Engineer: A methionine forms the very last residue of our target, nucleoid-associated protein LBA0378, and the starting nanobody reaches it.

The target sequence is: MSRRPNFGGMGMGGMNMQQMMKQAKKLQAQMAEEQENITAQEFVGKSADDLVVATFSGDRKLKDIKIDKDTIDPDDPDMLQDLIIDAVNKGLSQIDEATQASLGKYTKGLM

The starting nanobody is: QVQLVESGGGLVQPGGSLRLSCAASGFTLSNSNNYWVRQAPGKGPEWLSHMLQGGGTTKYTDSVKGRFTISRDNAKNTLYLQMNSLKPDDTAVYYCVALSYYGPTKYYWGQGTQVTVSS

Computed backbone of the complex, before any changes:
């Protein structure tokens, strides 16, 4: 005699894959929007005494650099080079912090 | 173009194992932070594991720690999730995610692969 399973078991609606993918797409859109907002922001890195000021957009592009005239010495370029490195690294670090703050909302449970 | 493609999902009995793969093209996975995320019915998305840029730091959420292992084969540009001791609660769509710093900082997502754990 037939002991075939009924079709009344777990149906396609019980695992509604379409709904799960829609929820995942909503998360993707939220994260993309947050990153776009960061990309649109300005981040300013300043060397010691504000002698070099580097301005970045959040997509890590250097948009502007201002150099105090008094730091420009043709006989000693190393000081200016150090000030530029300092300003640039500080600006990039602020972008990294913004990205991590945005991501940290989702990844708090990771150990 | 940048693409992440997951594979290896399927139907498995409780206690079973699966290995998910995530093949990347258009960028180098080891230069990004890599994540596995799952979306189960009636739940919010769950961030399961990460492997940070360079491969030195891995972390797991409590629900999968000890059962799941993230790994990456840099020569194949592929991220893996080895899933052992699977439970019905592990049933979900699993996604590979990369946060890339090459060029604009951006998240890339795969299409997802379904894992069903059922007797």
């Amino acid at each position: 005699m037939s002991r075939r399973p009924n079709f009344g078991g777990m149906g396609m609606g019980g695992m509604n894959m379409q709904q799960m993918m829609k929820q995942a797409k909503k998360l993707q859109a939220q994260m993309a929007e947050e990153q776009e907002n960061i990309t649109a922001q300005e981040f300013v890195g300043k060397s010691a005494d504000d002698l070099v000021v580097a301005t970045f957009s959040g997509d890590r592009k250097l948009k502007d650099i201002k150099i105090d005239k008094d730091t420009i010495d043709p006989d000693d370029p190393d000081m200016l080079q150090d000030l530029i490195i300092d300003a640039v690294n500080k600006g990039l670090s602020q972008i990294d912090e913004a990205t991590q703050a945005s991501l940290g909302k989702y990844t708090k449970g990771l150990m | 173009q940048v693409q992440l493609v997951e594979s290896g999902g399927g139907l498995v009995q409780p206690g079973g194992s699966l290995r998910l793969s995530c093949a990347a093209s258009g960028f180098t996975l080891s230069n990004s932070n890599n994540y596995w995320v799952r979306q189960a019915p009636g739940k919010g998305p769950e961030w399961l594991s990460h492997m940070l840029q360079g491969g030195g730091t891995t972390k797991y959420t409590d629900s999968v720690k000890g059962r799941f292992t993230i790994s990456r084969d840099n020569a194949k540009n592929t991220l893996y999730l080895q899933m052992n001791s699977l439970k019905p609660d592990d049933t979900a769509v699993y996604y590979c995610v990369a946060l890339s710093y090459y060029g604009p900082t951006k998240y890339y997502w795969g299409q997802g692969t379904q894992v069903t754990v059922s007797s």

How do the two fit together?

Analyst: Every structure and outcome here is a computed prediction, with no binding measured. Numbering runs sequentially along each chain, without an antibody scheme. The target's terminal Met111 makes a backbone hydrogen bond with binder Tyr60. The binder's framework, including Trp47 and Trp109, covers a helical surface rich in methionine and leucine, while CDR3 reaches target Gln35, Thr99 and Gln100.

Engineer: What does Y107P do in CDR3?

Analyst: The modelled interaction gets weaker. Binder Tyr107 lies against target Met31 and Leu103, whereas the proline design cannot be placed reliably. Proline removes the aromatic ring and constrains the backbone, and either could matter. The starting design stays.

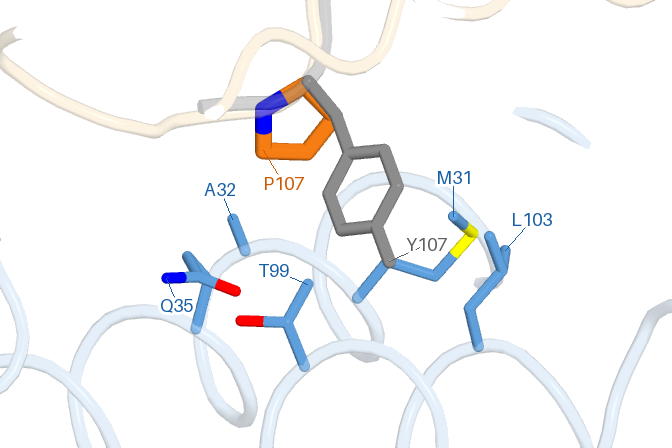
Y107P laid onto the earlier pose near target Met31 and Leu103, with the old side chain gray, the new one orange and target residues blue. Here and below, any dashes link polar atoms that lie close in one sampled model; the text follows the consensus of the predictions, so the two can differ.

Engineer: And Y35F in CDR1 with Y101R in CDR3?

Analyst: That brings a large predicted loss. Binder Tyr35 rests on target Leu103, and binder Tyr101 hydrogen-bonds to target Gln100. One loses its hydroxyl and the other becomes a flexible cation, but the resulting pose is too uncertain to say which matters.

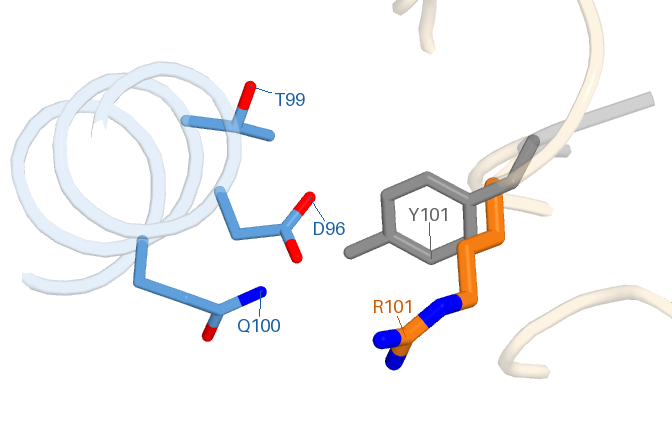
Y101R laid onto the earlier pose beside target Asp96, Thr99 and Gln100.

Engineer: What about K59M in CDR2 with Y101S?

Analyst: Predicted affinity is much lower, so we still keep the start. Binder Lys59 lies along target Leu110 and Met111, a job methionine could plausibly do. Serine may be too short to replace the tyrosine's bond to target Gln100, though no dependable pose confirms that.

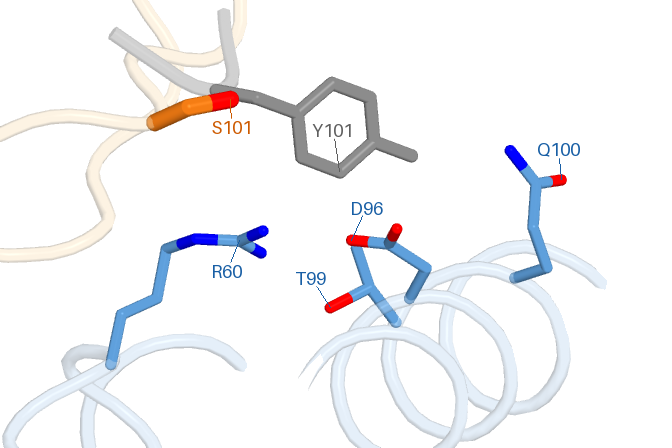
Y101S with target Arg60, Asp96, Thr99 and Gln100.

Engineer: How do G55D in CDR2 and G103M in CDR3 fare?

Analyst: The pair is predicted to be advantageous and becomes the best design so far. Binder position 55 has no lasting target contact either way. Binder Gly103 grazes target Asp59, and methionine also brushes target Lys61, while binder Lys59 slips off target Leu110. These contacts hardly explain the gain. Replacing glycines might steady the loops.

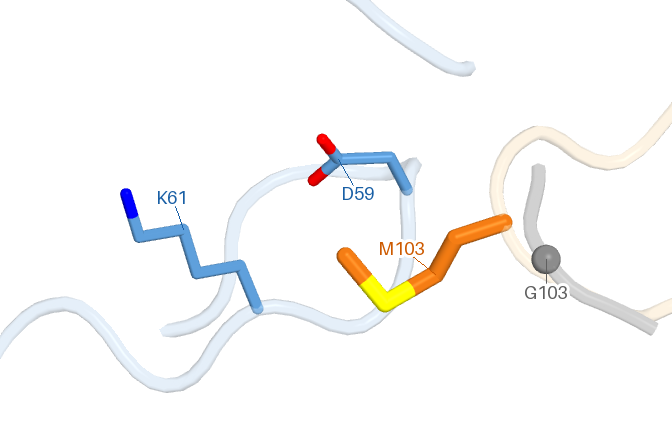
G103M beside target Asp59 and Lys61.

Engineer: On that design, what does S100Y do in CDR3?

Analyst: The modelled interaction gets stronger, and the change is carried forward. Neither serine nor tyrosine holds a contact with the target here. However, binder Tyr101 now leans on target Arg60 and Asp96, and the backbone of binder Tyr102 hydrogen-bonds to that arginine. The new ring probably helps indirectly, by shaping the loop.

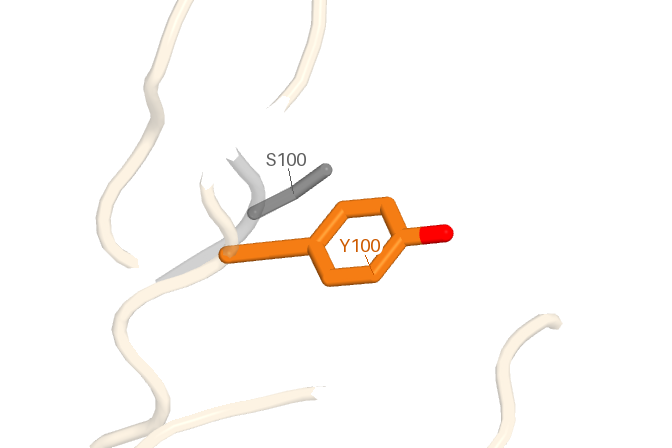
S100Y, with no target residue close enough to draw.

Engineer: What happens with Y101S and Y107Q together?

Analyst: They are predicted to be very damaging. In the best design so far, binder Tyr101 touches target Arg60, Asp96 and Thr99 and bonds to Gln100, while binder Tyr107 covers target Met31, Gln35 and Leu103. Smaller polar side chains probably cannot cover those surfaces, and no clear binding position emerges.

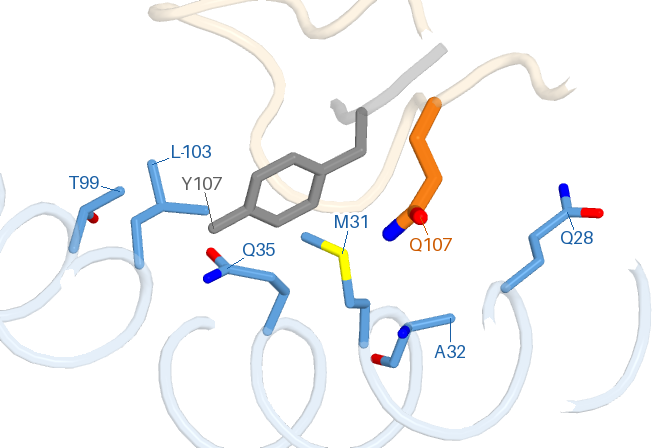
Y107Q among target Met31, Gln35, Thr99 and Leu103.

Engineer: And Y35W with P104R in CDR3?

Analyst: Predicted affinity falls sharply. Binder Tyr35 sits on target Leu103 and binder Pro104 against target Asp59, but the new design has no trustworthy pose. Tryptophan may crowd its site. Arginine could in principle pair with the aspartate, yet it sacrifices proline's rigidity near the positively charged target Arg60.

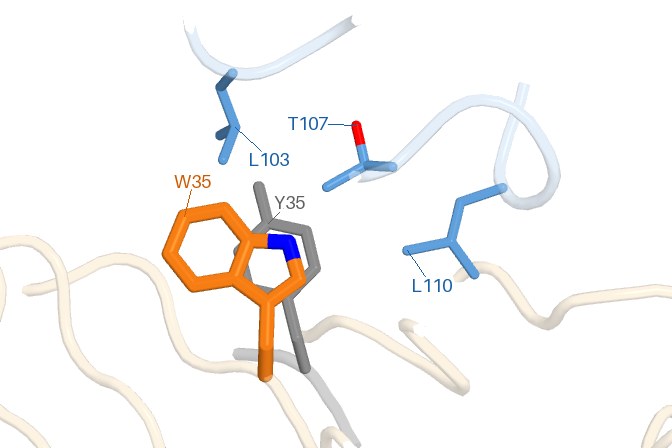
Y35W beside target Leu103, Thr107 and Leu110.

Engineer: What comes of Y102A and T105D, both in CDR3?

Analyst: The result is a large predicted loss. Binder Tyr102 bonds to target Arg60 through its backbone, which alanine retains. Binder Thr105 also bonds to that arginine and touches target Gln35. Aspartate might seem a natural partner for arginine, but it changes both shape and charge, and the pose is too doubtful to assign a cause.

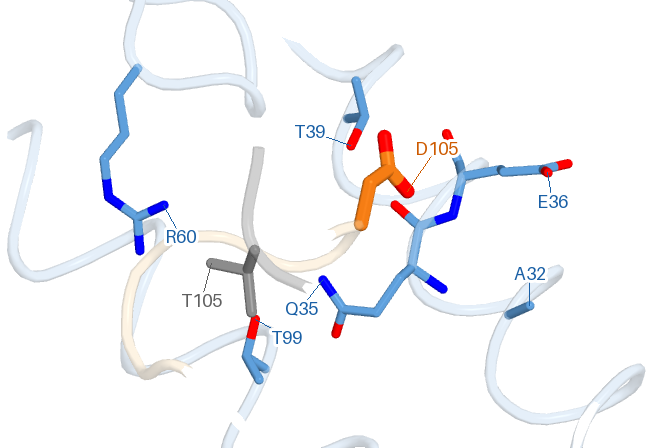
T105D laid onto the earlier pose near target Gln35, Glu36 and Arg60.

Engineer: How about L52D in CDR2 with Y102N?

Analyst: Predicted affinity is higher, making this the best design so far. Binder position 52 makes no sustained target contact before or after. Binder Asn102 keeps the backbone bond to target Arg60, so that bond needs no aromatic ring. Binder Tyr35 gains target Thr107, while binder His50 eases off target Leu110 and binder Tyr101 leaves target Thr99. Neither change can be credited alone.

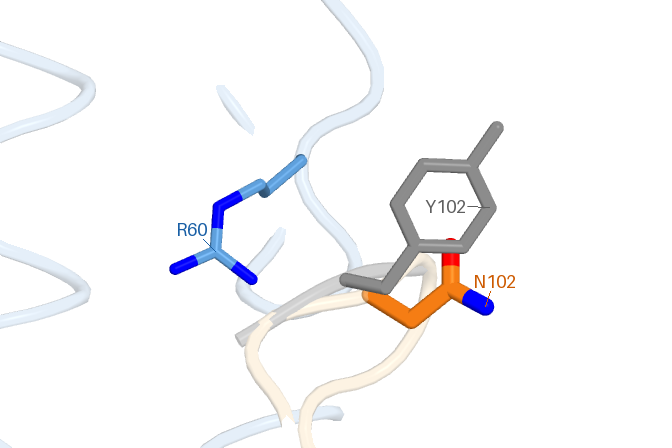
Y102N beside target Arg60.

Engineer: With those included, what does Y35N do?

Analyst: The modelled interaction gets much weaker. Binder Tyr35 spans target Leu103 and Thr107, and with asparagine the complex becomes uncertain. A short amide is probably a poor cover for this largely nonpolar patch.

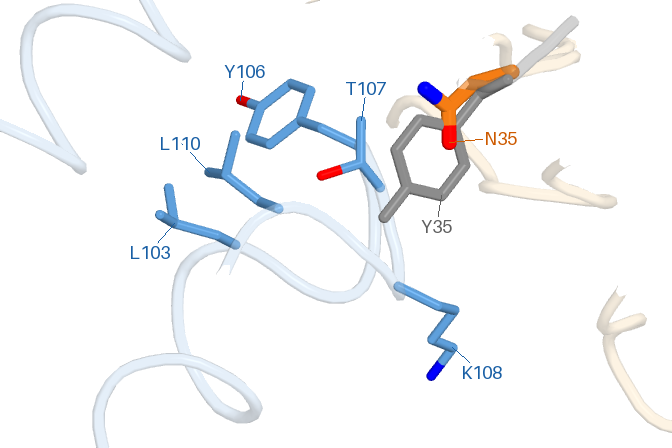
Y35N near target Leu103, Thr107 and Leu110.

Engineer: And Y35Q?

Analyst: It too is predicted to be very damaging, again without a reliable pose. Extra length does not let an amide replace the ring against target Leu103 and Thr107. These single changes suggest that the tyrosine's broad, flat surface matters, so it stays.

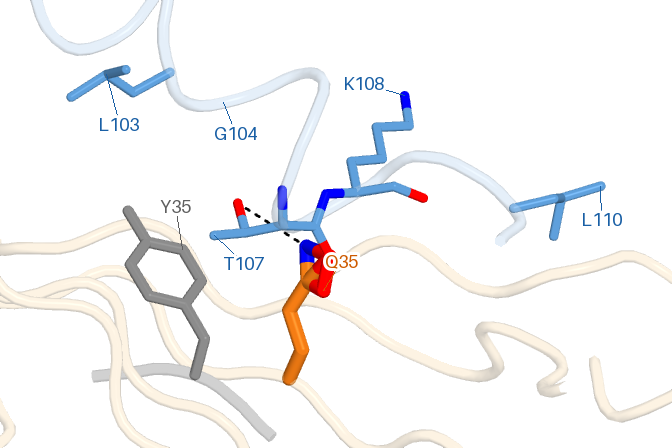
Y35Q near target Leu103, Thr107 and Leu110.

Engineer: What of H50W in CDR2 with Y101W?

Analyst: Together they give a large predicted loss. Binder His50 only skims target Leu110, while binder Tyr101 fits against target Arg60 and Asp96 and bonds to Gln100. Tryptophan adds bulk at both sites and removes the tyrosine hydroxyl. Crowding is possible, but the placement is too unsure to show it.

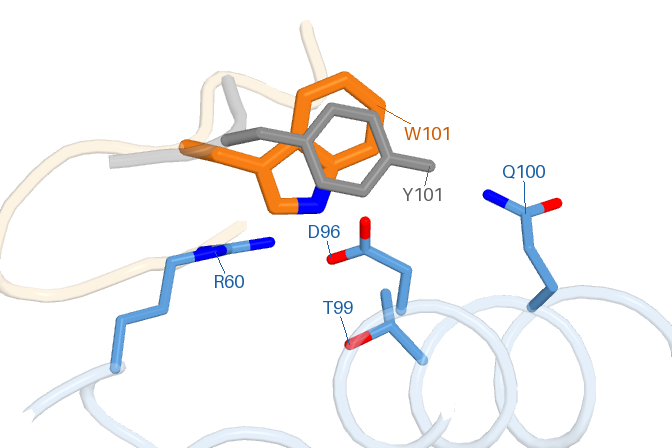
Y101W laid onto the earlier pose among target Arg60, Asp96, Thr99 and Gln100.

Engineer: How do L99V and M103H in CDR3 compare?

Analyst: Predicted affinity is far lower. Binder Leu99 touches target Thr99, whereas valine touches target Leu103. Binder His103 keeps methionine's contact with target Arg60 and adds Asp59. Other contacts appear, including a bond from binder Tyr107 to target Gln35. But binder Tyr101 loses target Asp96 and its Gln100 bond, and binder Pro104 leaves target Asp59. The new contacts apparently cannot compensate.

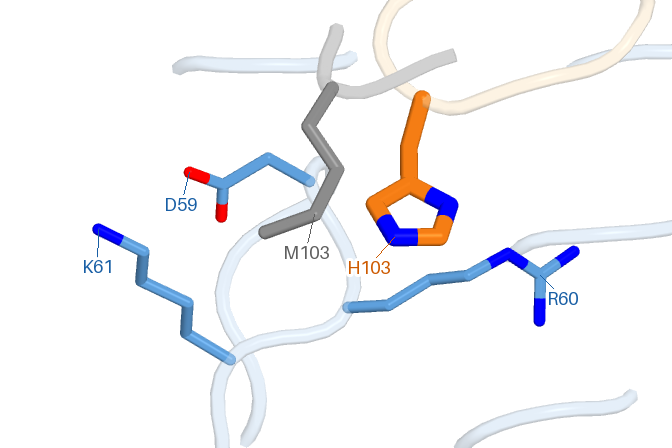
M103H beside target Asp59, Arg60 and Lys61.

Engineer: What does Y101F do alone?

Analyst: The modelled interaction gets weaker. Phenylalanine lacks only the hydroxyl, yet the bond to target Gln100 disappears and the ring merely brushes target Arg60, Asp96 and Gln100. That suggests the hydroxyl also helps seat the ring on this polar patch.

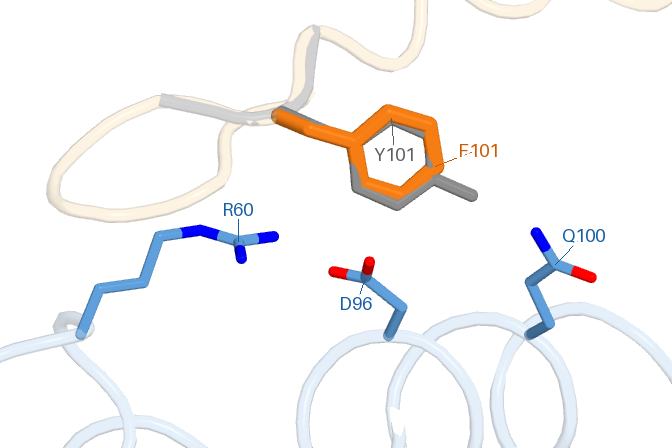
Y101F with target Arg60, Asp96 and Gln100.

Engineer: And Y100S with M103G, restoring both starting residues?

Analyst: That is a large predicted loss. Binder position 100 still has no steady partner on the target, and glycine gives up binder Met103's contact with target Arg60. Binder Leu99 leaves target Thr99, and binder Tyr101 loses target Asp96 and the Gln100 bond. This fits the idea that Tyr101 relies on its neighbours to position it.

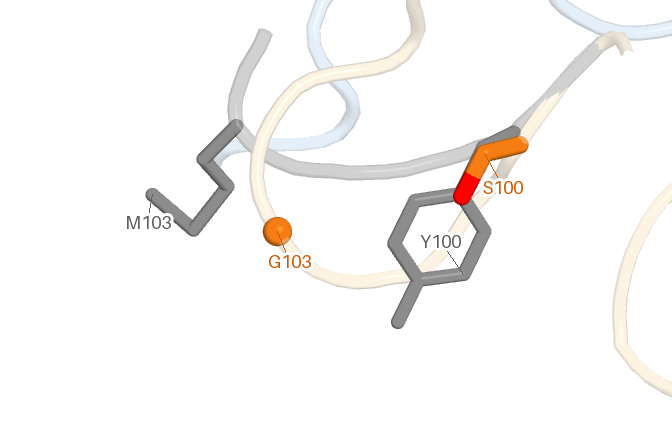
M103G and Y100S, with the old binder laid onto the new pose and no target residue close enough to draw.

Engineer: What happens with N102W and T105H?

Analyst: Predicted affinity is lower. Binder Trp102 just grazes target Asp59, and both positions lose their bonds to target Arg60. Binder His105 instead hydrogen-bonds to target Gln35 and the Gly58 backbone, and touches target Asp59 and Thr99. Meanwhile binder Leu99 loses target Thr99, and binder Tyr101 loses target Asp96 and the Gln100 bond. Histidine's new contacts seem not to repay these losses.

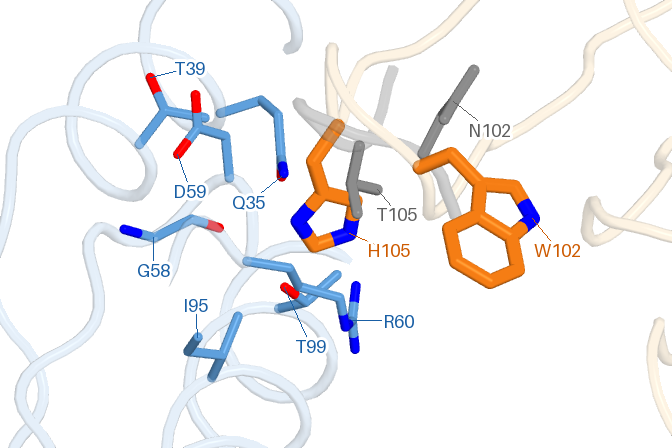
T105H and N102W near target Gln35, Gly58, Asp59, Arg60 and Thr99.

Engineer: How about M103Y with P104G?

Analyst: The pair is predicted to be very damaging. Binder Tyr103 does not keep methionine's hold on target Arg60, and binder Gly104 scarcely reaches target Asp59, where proline rests. Binder Asn102 loses its bond to the arginine, and binder Tyr101 loses target Asp96. Swapping proline for glycine may loosen the turn, though the tyrosine could also contribute.

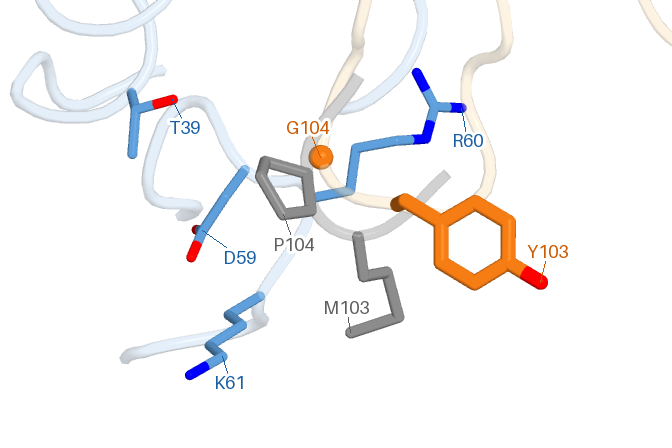
M103Y and P104G near target Asp59, Arg60 and Lys61.

Engineer: And Y101D?

Analyst: The modelled interaction gets much weaker. Aspartate forms a salt bridge with target Arg60 but gives up the tyrosine's contacts with target Asp96 and Gln100. Binder Asn102 and Met103 lose the arginine, and binder Pro104 loses target Asp59. Reaching the arginine with a short acid may pull the loop out of place.

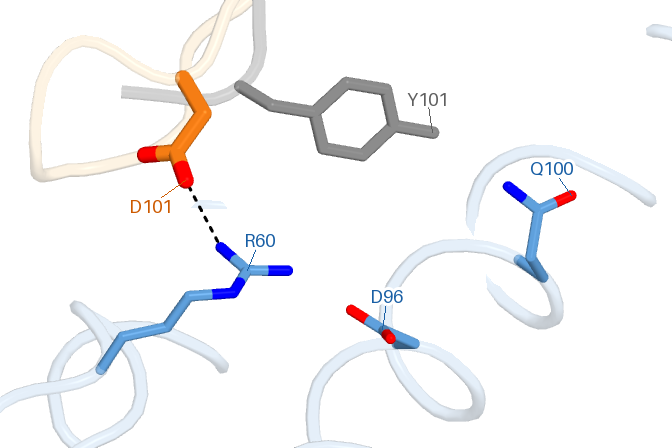
Y101D with target Arg60, Asp96 and Gln100.

Engineer: Which design is best overall?

Analyst: The one carrying L52D, G55D, S100Y, Y102N and G103M. Its predicted affinity is far higher than the start's, and its interface is modelled with confidence.

Its sequence is: QVQLVESGGGLVQPGGSLRLSCAASGFTLSNSNNYWVRQAPGKGPEWLSHMDQGDGTTKYTDSVKGRFTISRDNAKNTLYLQMNSLKPDDTAVYYCVALYYNMPTKYYWGQGTQVTVSS

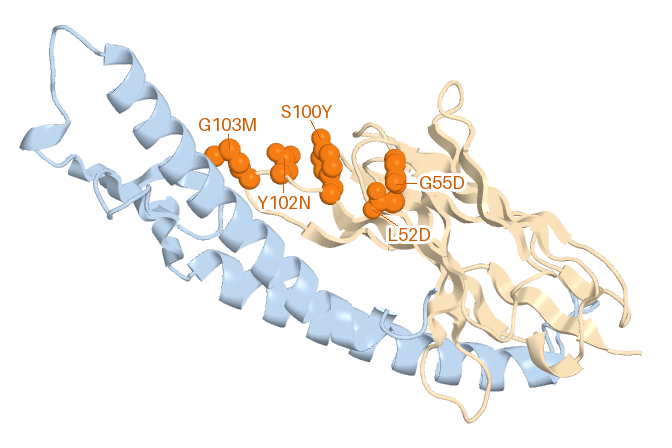
The final complex, with the target pale blue, the binder pale orange and the side chains that differ from the start as orange spheres.

Engineer: So what does this target want from a binder?

Analyst: The predictions favor aromatic cover on its helices: binder Tyr35 on target Leu103 and Thr107, and binder Tyr107 on target Met31 and Leu103. Binder Trp47 and Trp109 extend that cover, and binder Lys59 and Tyr60 hold the target's tail, though none of those four is varied alone.

At the polar patch of target Arg60, Asp96 and Gln100, they favor binder Tyr101 with both ring and hydroxyl, apparently supported by binder Tyr100. The favored loop continues with binder Asn102, Met103 and Thr105 against target Arg60, and binder Pro104 against target Asp59, although evidence for those comes from paired changes. They disfavor amides at binder position 35, proline at 107, phenylalanine or aspartate at 101, and new contacts that come at the cost of Tyr101's fit.